Scientist: How does a nanobody grip a mostly helical surface where alanine and glycine offer little to hold, and the larger hydrophobic side chains lie among charged ones? That is the problem at this site on a stress-response A/B barrel domain-containing protein from Hemiselmis.

The target sequence is: MPVKHIVLFKFKADAGDDKISAVKDGLLALKPSLPGILDMSFGATFMHDRAQGYTHALVVDLKDKDALTEYAGNADHVAVITNHIKPNLDAPPLAMDYEF

The starting nanobody is: QVQLQESGGGLVQAGGSLRLSCKASGIIFSLYTMTWYRQAPGKERELVALISFRGSTKTVDSVKGRFTISRDNVQNTVYLEMNNLKPEDTAVYYCNADKLGLWTDYWGQGTQVTVSS

The two are predicted to dock like this:
């Protein structure tokens, strides 16, 4: 069963556009190298009132739960987290996963 | 108590080789992504190589082809084999352990690598 992997990020107010662009580019570059990724999108919220301080979302459609595990353990993915995401976060990200 | 202990640093001539080790205790090692960082004087700490809990590896371009990261889940140890060392590789090398989904990670104390010309 395909999996929807959803992650909400609270980026620091002073995280520059170049830092956020590096996050987006690094994440989207994973799709060609990981065949279990069916689709992938990343963007800033334009509706802030109900966002509870989250600034950006990542949505990844994955082939199945095994593909989610391969995605989670992929070294390029982990490098994006380590180099670009974690240094610019204000709080832990919120993540949800469901089958569809 | 989590502990990460680096070893294998030292002084070496340019073109030489070193093998760094990092032994972990107090964690279920096989569940952690292990990363080597380095910090040269006056510079920010930078990622050098990582090996995920599933064994997938990534090495930064500046050391690609010269450095190899590996892990031994029986010995709870991550290694960095450094070949064809250059003076610009001179830094303190740090071991990092991170479990995907944790907010905090663990750091070793670092080991000095000095490459003379």

Colleague: The structures we are discussing are computed, so every effect on binding is a prediction rather than a measurement. Numbering runs sequentially along each chain, without an antibody scheme. At the start, the binder's CDR2 loop lies along target residues Thr69 to Ala79, while CDR3 reaches target Lys86, Leu89, Pro92 and Pro93. Each variant is compared with the parent sequence, the best design up to that point.

Scientist: What happens with Thr33Pro in CDR1, Ser56Asn in CDR2 and Leu102Ile in CDR3?

Colleague: That variant is much less likely to bind, by the model, and has no reliable placement on the target. In the parent sequence, Thr33 rests against target Val78, Ser56 hydrogen-bonds to the backbone of target Ala75, and Leu102 makes no consistent contact. Proline could strain its loop, or asparagine could misplace the hydrogen bond, but their effects aren't separated here.

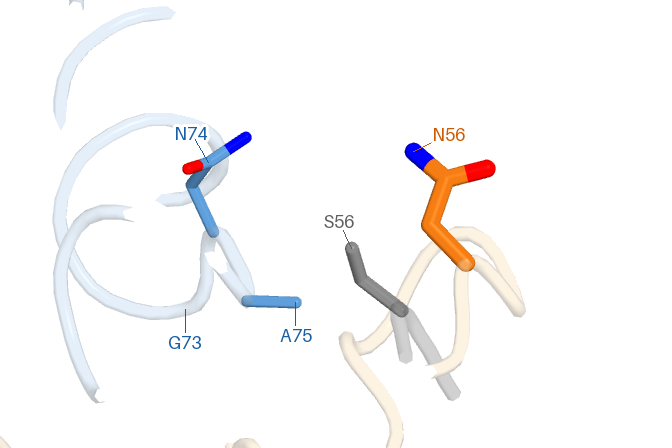
Ser56Asn beside target Gly73, Asn74 and Ala75, with the old side chain gray, the new one orange and target residues blue. Dashes in these pictures mark polar contacts in a single prediction; the description keeps to bonds found in a majority of the models.

Scientist: And Asp98Ser alone, in CDR3?

Colleague: The model makes binding less likely. Asp98 forms a salt bridge with target Lys86, and with serine no dependable complex emerges. A short, neutral hydroxyl is presumably a poor substitute for a carboxylate facing a positive charge.

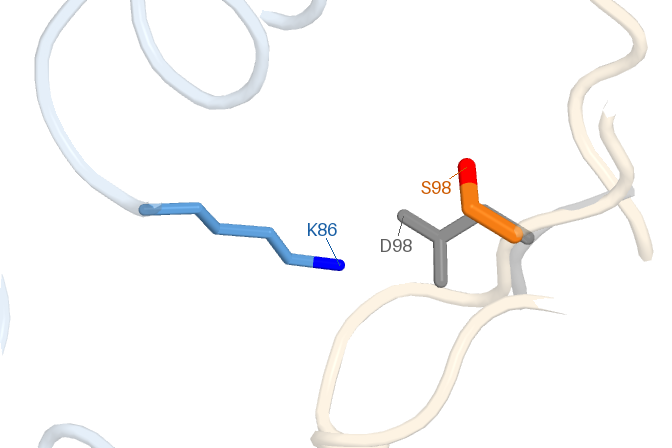
Asp98Ser shown with target Lys86.

Scientist: Suppose Leu50Ile and Ser56Ala in CDR2 come together with Asp98Gln?

Colleague: Predicted binding becomes far less likely, and the binder's position is uncertain. Leu50 normally covers target Ala75, Val78 and Ala79, and isoleucine branches at a different carbon. Alanine lacks Ser56's hydroxyl, while glutamine lacks Asp98's charge. Any of these could contribute.

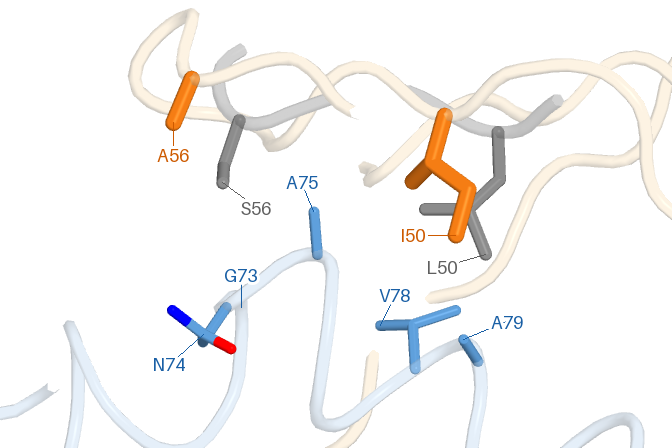
Leu50Ile and Ser56Ala near target Gly73, Asn74, Ala75, Val78 and Ala79.

Scientist: What does Gly101Arg do in CDR3?

Colleague: It makes the nanobody more likely to bind, by the model, and enters the parent sequence. Neither residue touches the target consistently, though neighboring Leu100 now meets target Val78. Replacing flexible glycine may steady the loop, but that is an inference.

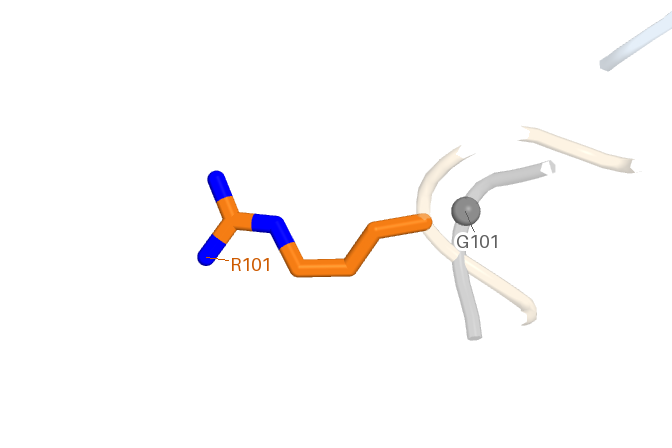
Gly101Arg, with no target residue close enough to be drawn.

Scientist: How about Lys58Arg in CDR2?

Colleague: Binding is less likely in the prediction, so lysine stays. Both side chains lie against target Ala75 and Ala79 and form a salt bridge with target Asp76. The contacts don't explain the difference, but keeping the charge is evidently not enough.

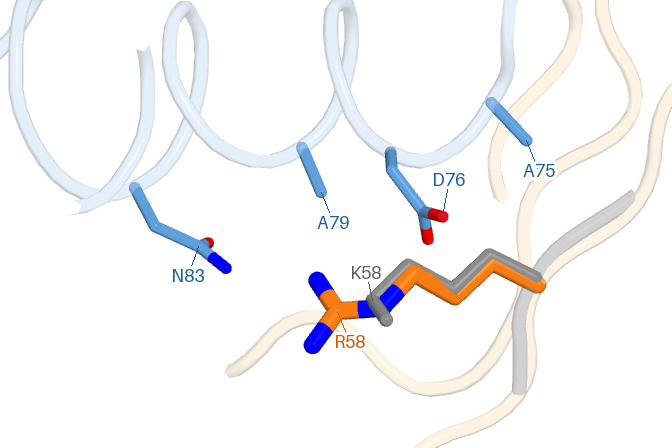
Lys58Arg among target Ala75, Asp76, Ala79 and Asn83.

Scientist: And Ser52Thr, in the same loop?

Colleague: This variant is more likely to bind, by the model, and becomes the parent sequence. Threonine preserves serine's contact with target Gly73, including the hydrogen bond to its backbone, and also reaches target Ala75 and Val78. The added methyl group seems to fill a small nonpolar space while leaving the hydroxyl in place.

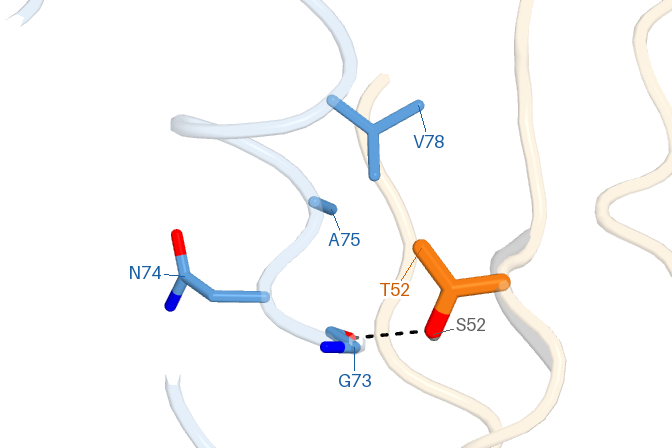
Ser52Thr beside target Gly73, Asn74, Ala75 and Val78.

Scientist: What comes of Thr57Phe, also in CDR2?

Colleague: The modelled likelihood of binding is about the same, and Thr57 is retained. Either residue only grazes target Ala75, so the aromatic ring apparently finds no extra surface to cover.

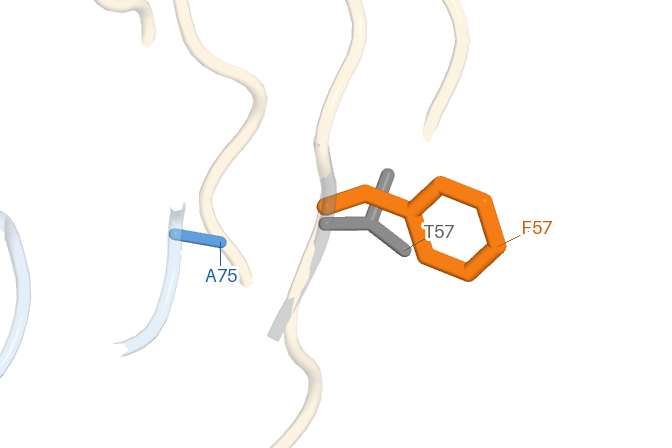
Thr57Phe shown with target Ala75.

Scientist: What about Lys99Asn in CDR3?

Colleague: By the model, it is more likely to bind, so Asn99 joins Thr52 and Arg101 in the parent sequence. Neither lysine nor asparagine has a lasting target contact, which leaves the gain unexplained. An effect on loop shape or local charge is possible.

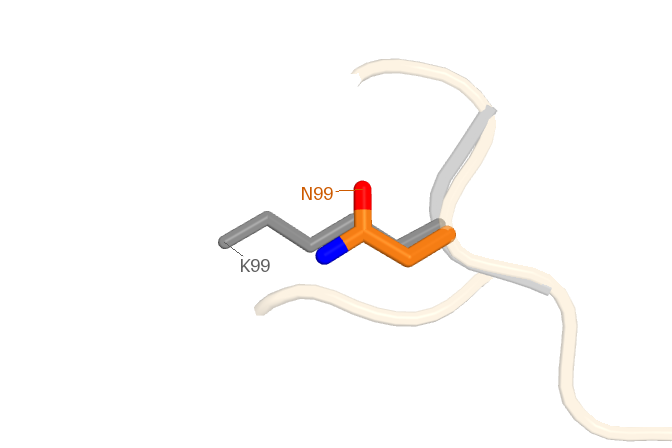
Lys99Asn, with no target residue near enough to appear.

Scientist: Take Thr33Trp, Arg54Asn and Asp98Trp, one mutation in each CDR. How does that fare?

Colleague: It is predicted to be much less likely to bind. Trp33 reaches target Val78 and Ile81, but Asn54 keeps only target Gly73, giving up arginine's contact with target Thr69 and its salt bridge to target Glu70. Trp98 leans on target Lys86, whose charge now pairs with binder Asp105. Binder Ser56 and Leu100 also lose contacts. The added bulk may disturb the surrounding fit, though no single mutation can be blamed.

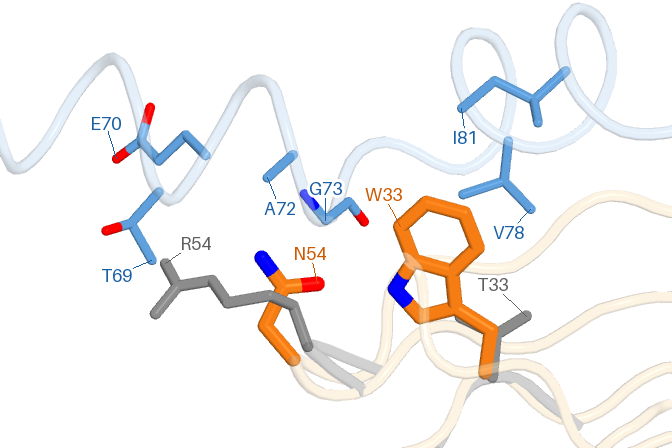
Arg54Asn and Thr33Trp with target Thr69, Glu70, Gly73, Val78 and Ile81.

Scientist: And Thr33Ala by itself?

Colleague: That one is less likely to bind, by the model. Both residues merely brush target Val78. Elsewhere, binder Arg54 loses its salt bridge to target Glu70, but that need not be the cause. Threonine may help support the neighboring loops.

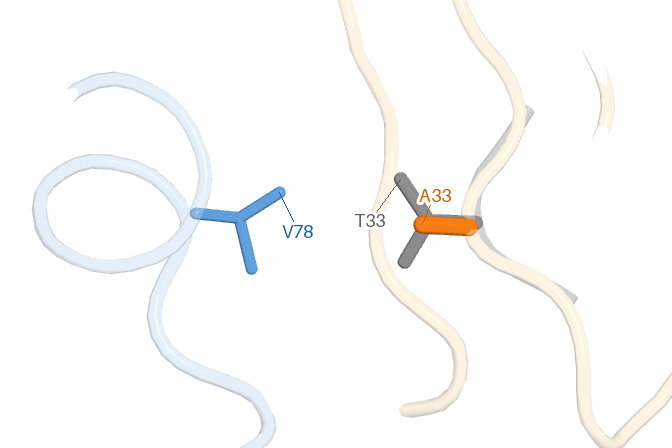
Thr33Ala near target Val78.

Scientist: What if Thr52Tyr and Thr57Tyr in CDR2 accompany Trp103Ile in CDR3?

Colleague: The predicted chance of binding drops sharply, with no credible arrangement of the complex. In the parent sequence, Trp103 spreads across target Ile81, Lys86, Leu89, Pro92 and Pro93, a span isoleucine probably cannot cover. Tyrosine also puts a large ring where Thr52 sits close to the target backbone, so the loss can't be assigned to tryptophan's removal alone.

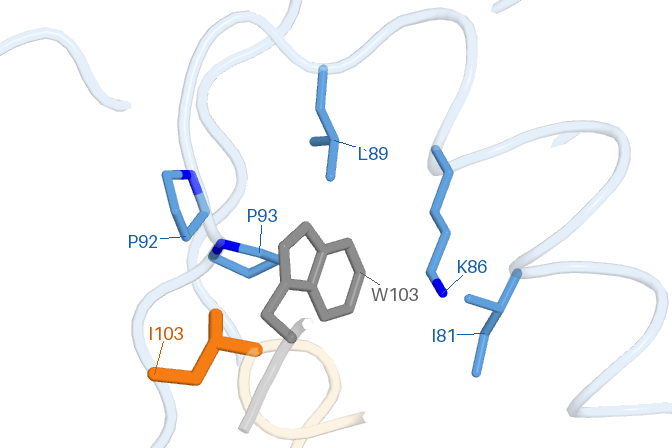
Trp103Ile with target Ile81, Lys86, Leu89, Pro92 and Pro93.

Scientist: How does Arg54Asp do with the CDR3 mutations Asp98Leu and Leu100Ala?

Colleague: Together they leave the nanobody far less likely to bind, by the model. Asp54 loses hold of the target, perhaps repelled by target Glu70. Leu98 cannot form the salt bridge to target Lys86, and Ala100 only skims target Val78, where leucine covered both it and target Ile81. The binder shifts: Trp103 picks up target Phe9 and Ile85, while Thr52 loses its hydrogen bond. The new contacts apparently fail to compensate.

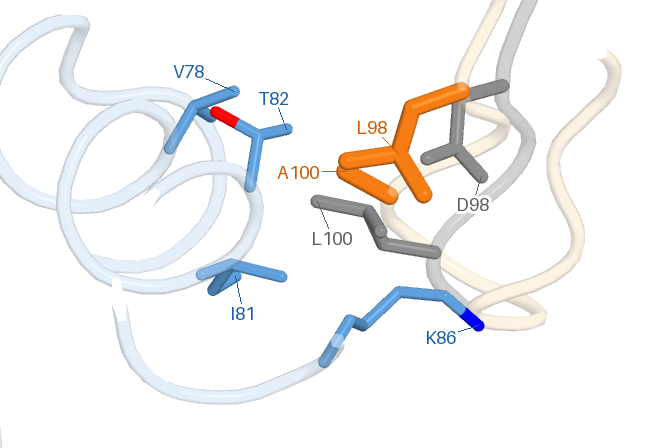
Asp98Leu and Leu100Ala near target Val78, Ile81, Thr82 and Lys86.

Scientist: And Leu31Thr in CDR1, with Arg54Leu and Gly55Ser in CDR2?

Colleague: The model finds this variant more likely to bind, and all three mutations carry forward. Leu54 lies against target Thr69 and Gly73 as arginine did, without the salt bridge to target Glu70. Binder positions 31 and 55 have no regular target contact before or after. Nonpolar contact therefore seems sufficient at 54 in this combination, but which mutation brings the gain is unresolved.

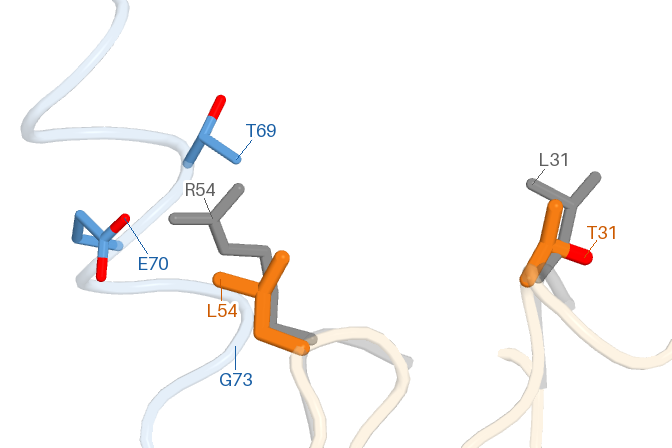
Arg54Leu and Leu31Thr with target Thr69, Glu70 and Gly73.

Scientist: What does Thr52Tyr do on its own?

Colleague: Binding becomes much less likely in the model, which no longer places the nanobody with confidence. Threonine fits against target Gly73, Ala75 and Val78. Tyrosine also has a hydroxyl, but carries it at the far end of a ring that is probably too big for this space. This mutation could by itself account for the earlier result with Trp103Ile.

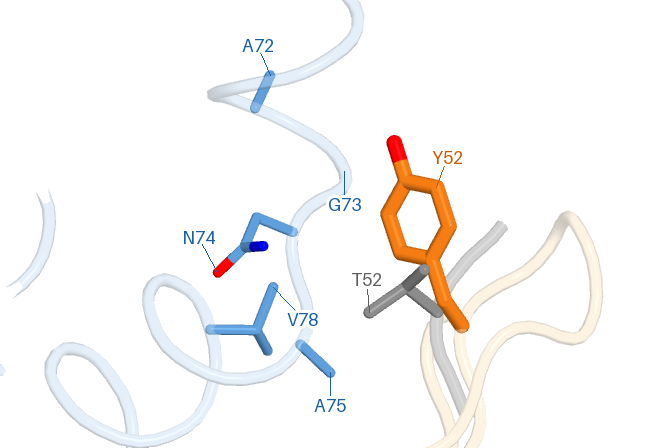
Thr52Tyr beside target Ala72, Gly73, Asn74, Ala75 and Val78.

Scientist: How about Leu100Phe?

Colleague: It is about as likely to bind as the parent sequence, by the model, so leucine remains. Phenylalanine still covers target Val78 and Ile81 but loses contact with target Lys86, which gains a salt bridge to binder Asp105. This patch appears to accept either hydrophobic shape.

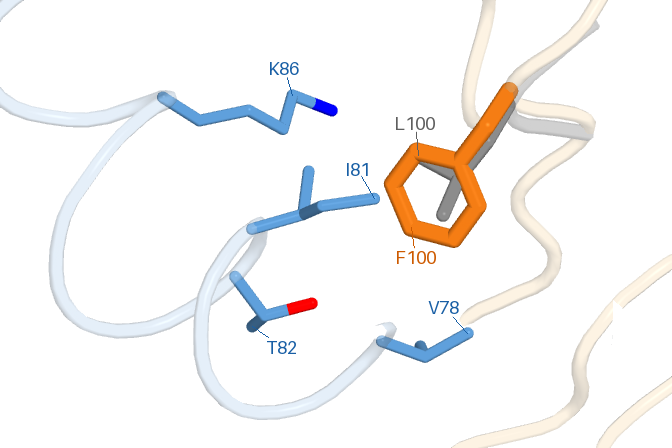
Leu100Phe with target Val78, Ile81, Thr82 and Lys86.

Scientist: Suppose Thr52Ile and Phe53Ser in CDR2 are combined with Leu100Asp?

Colleague: That variant is far less likely to bind in the prediction, and no trustworthy complex results. Isoleucine removes the hydroxyl at 52, serine removes the ring that lay over target Ala72 and Gly73, and aspartate puts a charge where leucine met target Val78 and Ile81. Each is a plausible cost, and none is isolated.

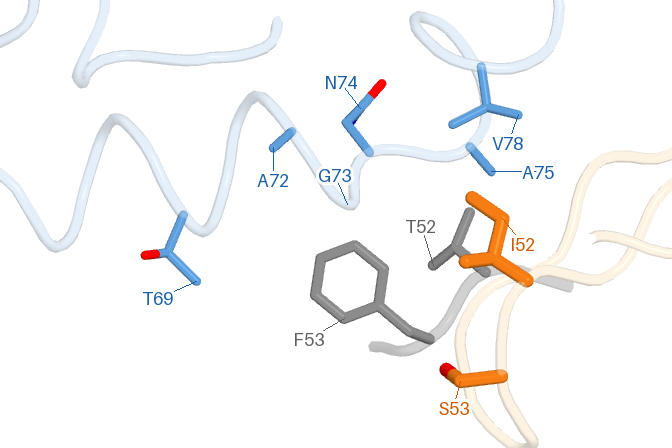
Thr52Ile and Phe53Ser near target Thr69, Ala72, Gly73, Ala75 and Val78.

Scientist: What of Leu50Ile, together with Leu100Trp and Asp105Arg in CDR3?

Colleague: By the model, binding is much less likely. Ile50 keeps target Val78 and Ala79 but loses target Ala75. Trp100 makes no stable contact, and binder Trp103 lets go of target Ile81. Arg105 brings a positive charge close to target Lys86, which aspartate had lightly touched. Binder Tyr37, in the framework, gains contact with target Thr82, but repulsion and poorer fit may outweigh that.

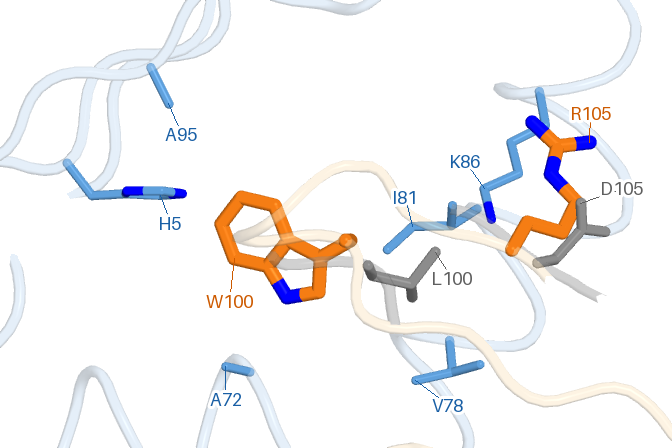
Leu100Trp and Asp105Arg with target residues including Val78, Ile81 and Lys86.

Scientist: And Thr33Pro without other mutations?

Colleague: The model rates it less likely to bind. Proline, like threonine, makes only glancing contact with target Val78, and binder Asp105 even gains a salt bridge to target Lys86, so the contacts don't account for the loss. Since alanine also falls short, threonine may matter for the binder's own structure.

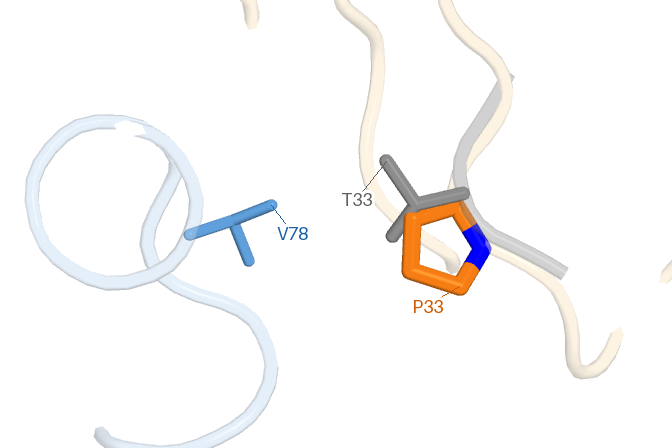
Thr33Pro beside target Val78.

Scientist: What happens with Ser56Phe in CDR2?

Colleague: It is less likely to bind, by the model, and serine is kept. Ser56 nestles against target Asn74 and Ala75 and hydrogen-bonds to the latter's backbone. Phenylalanine loses that bond and only brushes target Gly73 and Ala75. Exposed backbone here seems better served by a small polar group than by a ring.

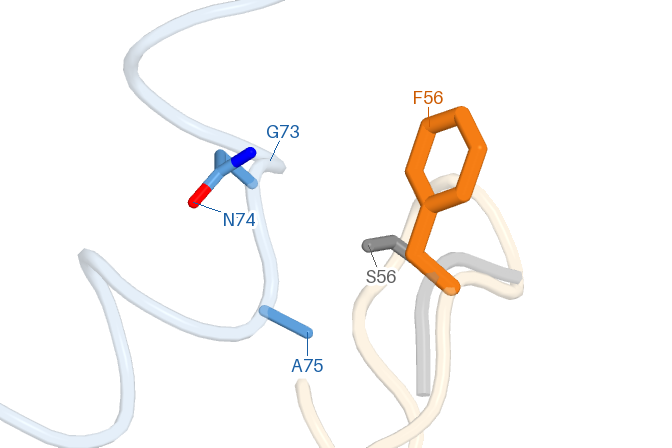
Ser56Phe near target Gly73, Asn74 and Ala75.

Scientist: Which design comes out best overall?

Colleague: The one carrying Leu31Thr, Ser52Thr, Arg54Leu, Gly55Ser, Lys99Asn and Gly101Arg. By the model, it is far more likely to bind than the starting nanobody, and its interface is predicted with confidence.

Its sequence is: QVQLQESGGGLVQAGGSLRLSCKASGIIFSTYTMTWYRQAPGKERELVALITFLSSTKTVDSVKGRFTISRDNVQNTVYLEMNNLKPEDTAVYYCNADNLRLWTDYWGQGTQVTVSS

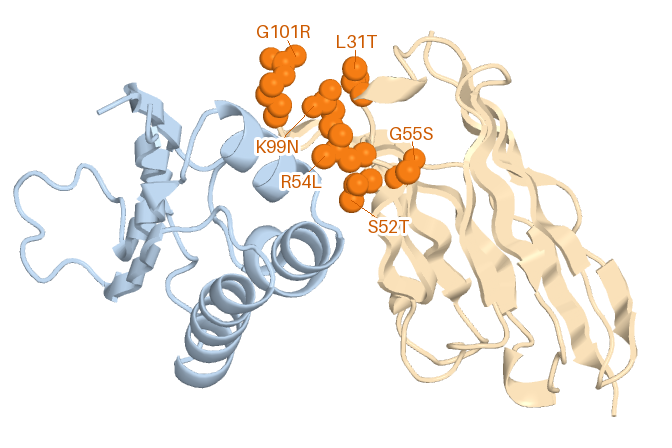
The whole final complex, with the target pale blue, the binder pale orange and side chains that differ from the start as orange spheres.

Scientist: So what does this target want from a binder?

Colleague: The predictions favor a CDR2 that fits closely against the target's small residues. Compact hydroxyl side chains, threonine at 52 and serine at 56, hydrogen-bond to the backbone of target Gly73 and Ala75. Binder Leu50, Phe53 and Leu54 supply nonpolar surface around them, and lysine is preferred to arginine at 58, opposite target Asp76.

In CDR3, they favor aspartate at 98 facing target Lys86, and leucine or phenylalanine at 100 over target Val78 and Ile81. Binder Trp103 covers the patch around target Leu89, Pro92 and Pro93, although no variant isolates its contribution. Binder Thr33, Asn99 and Arg101 are also preferred, despite little or no direct contact.

They argue against aromatic rings at binder positions 52 and 56, and against removing the negative charge at 98. With less certainty, because the mutations come in groups, they also disfavor a tiny, charged or oversized residue at 100, a negative charge at 54, and a positive charge at 105 beside target Lys86.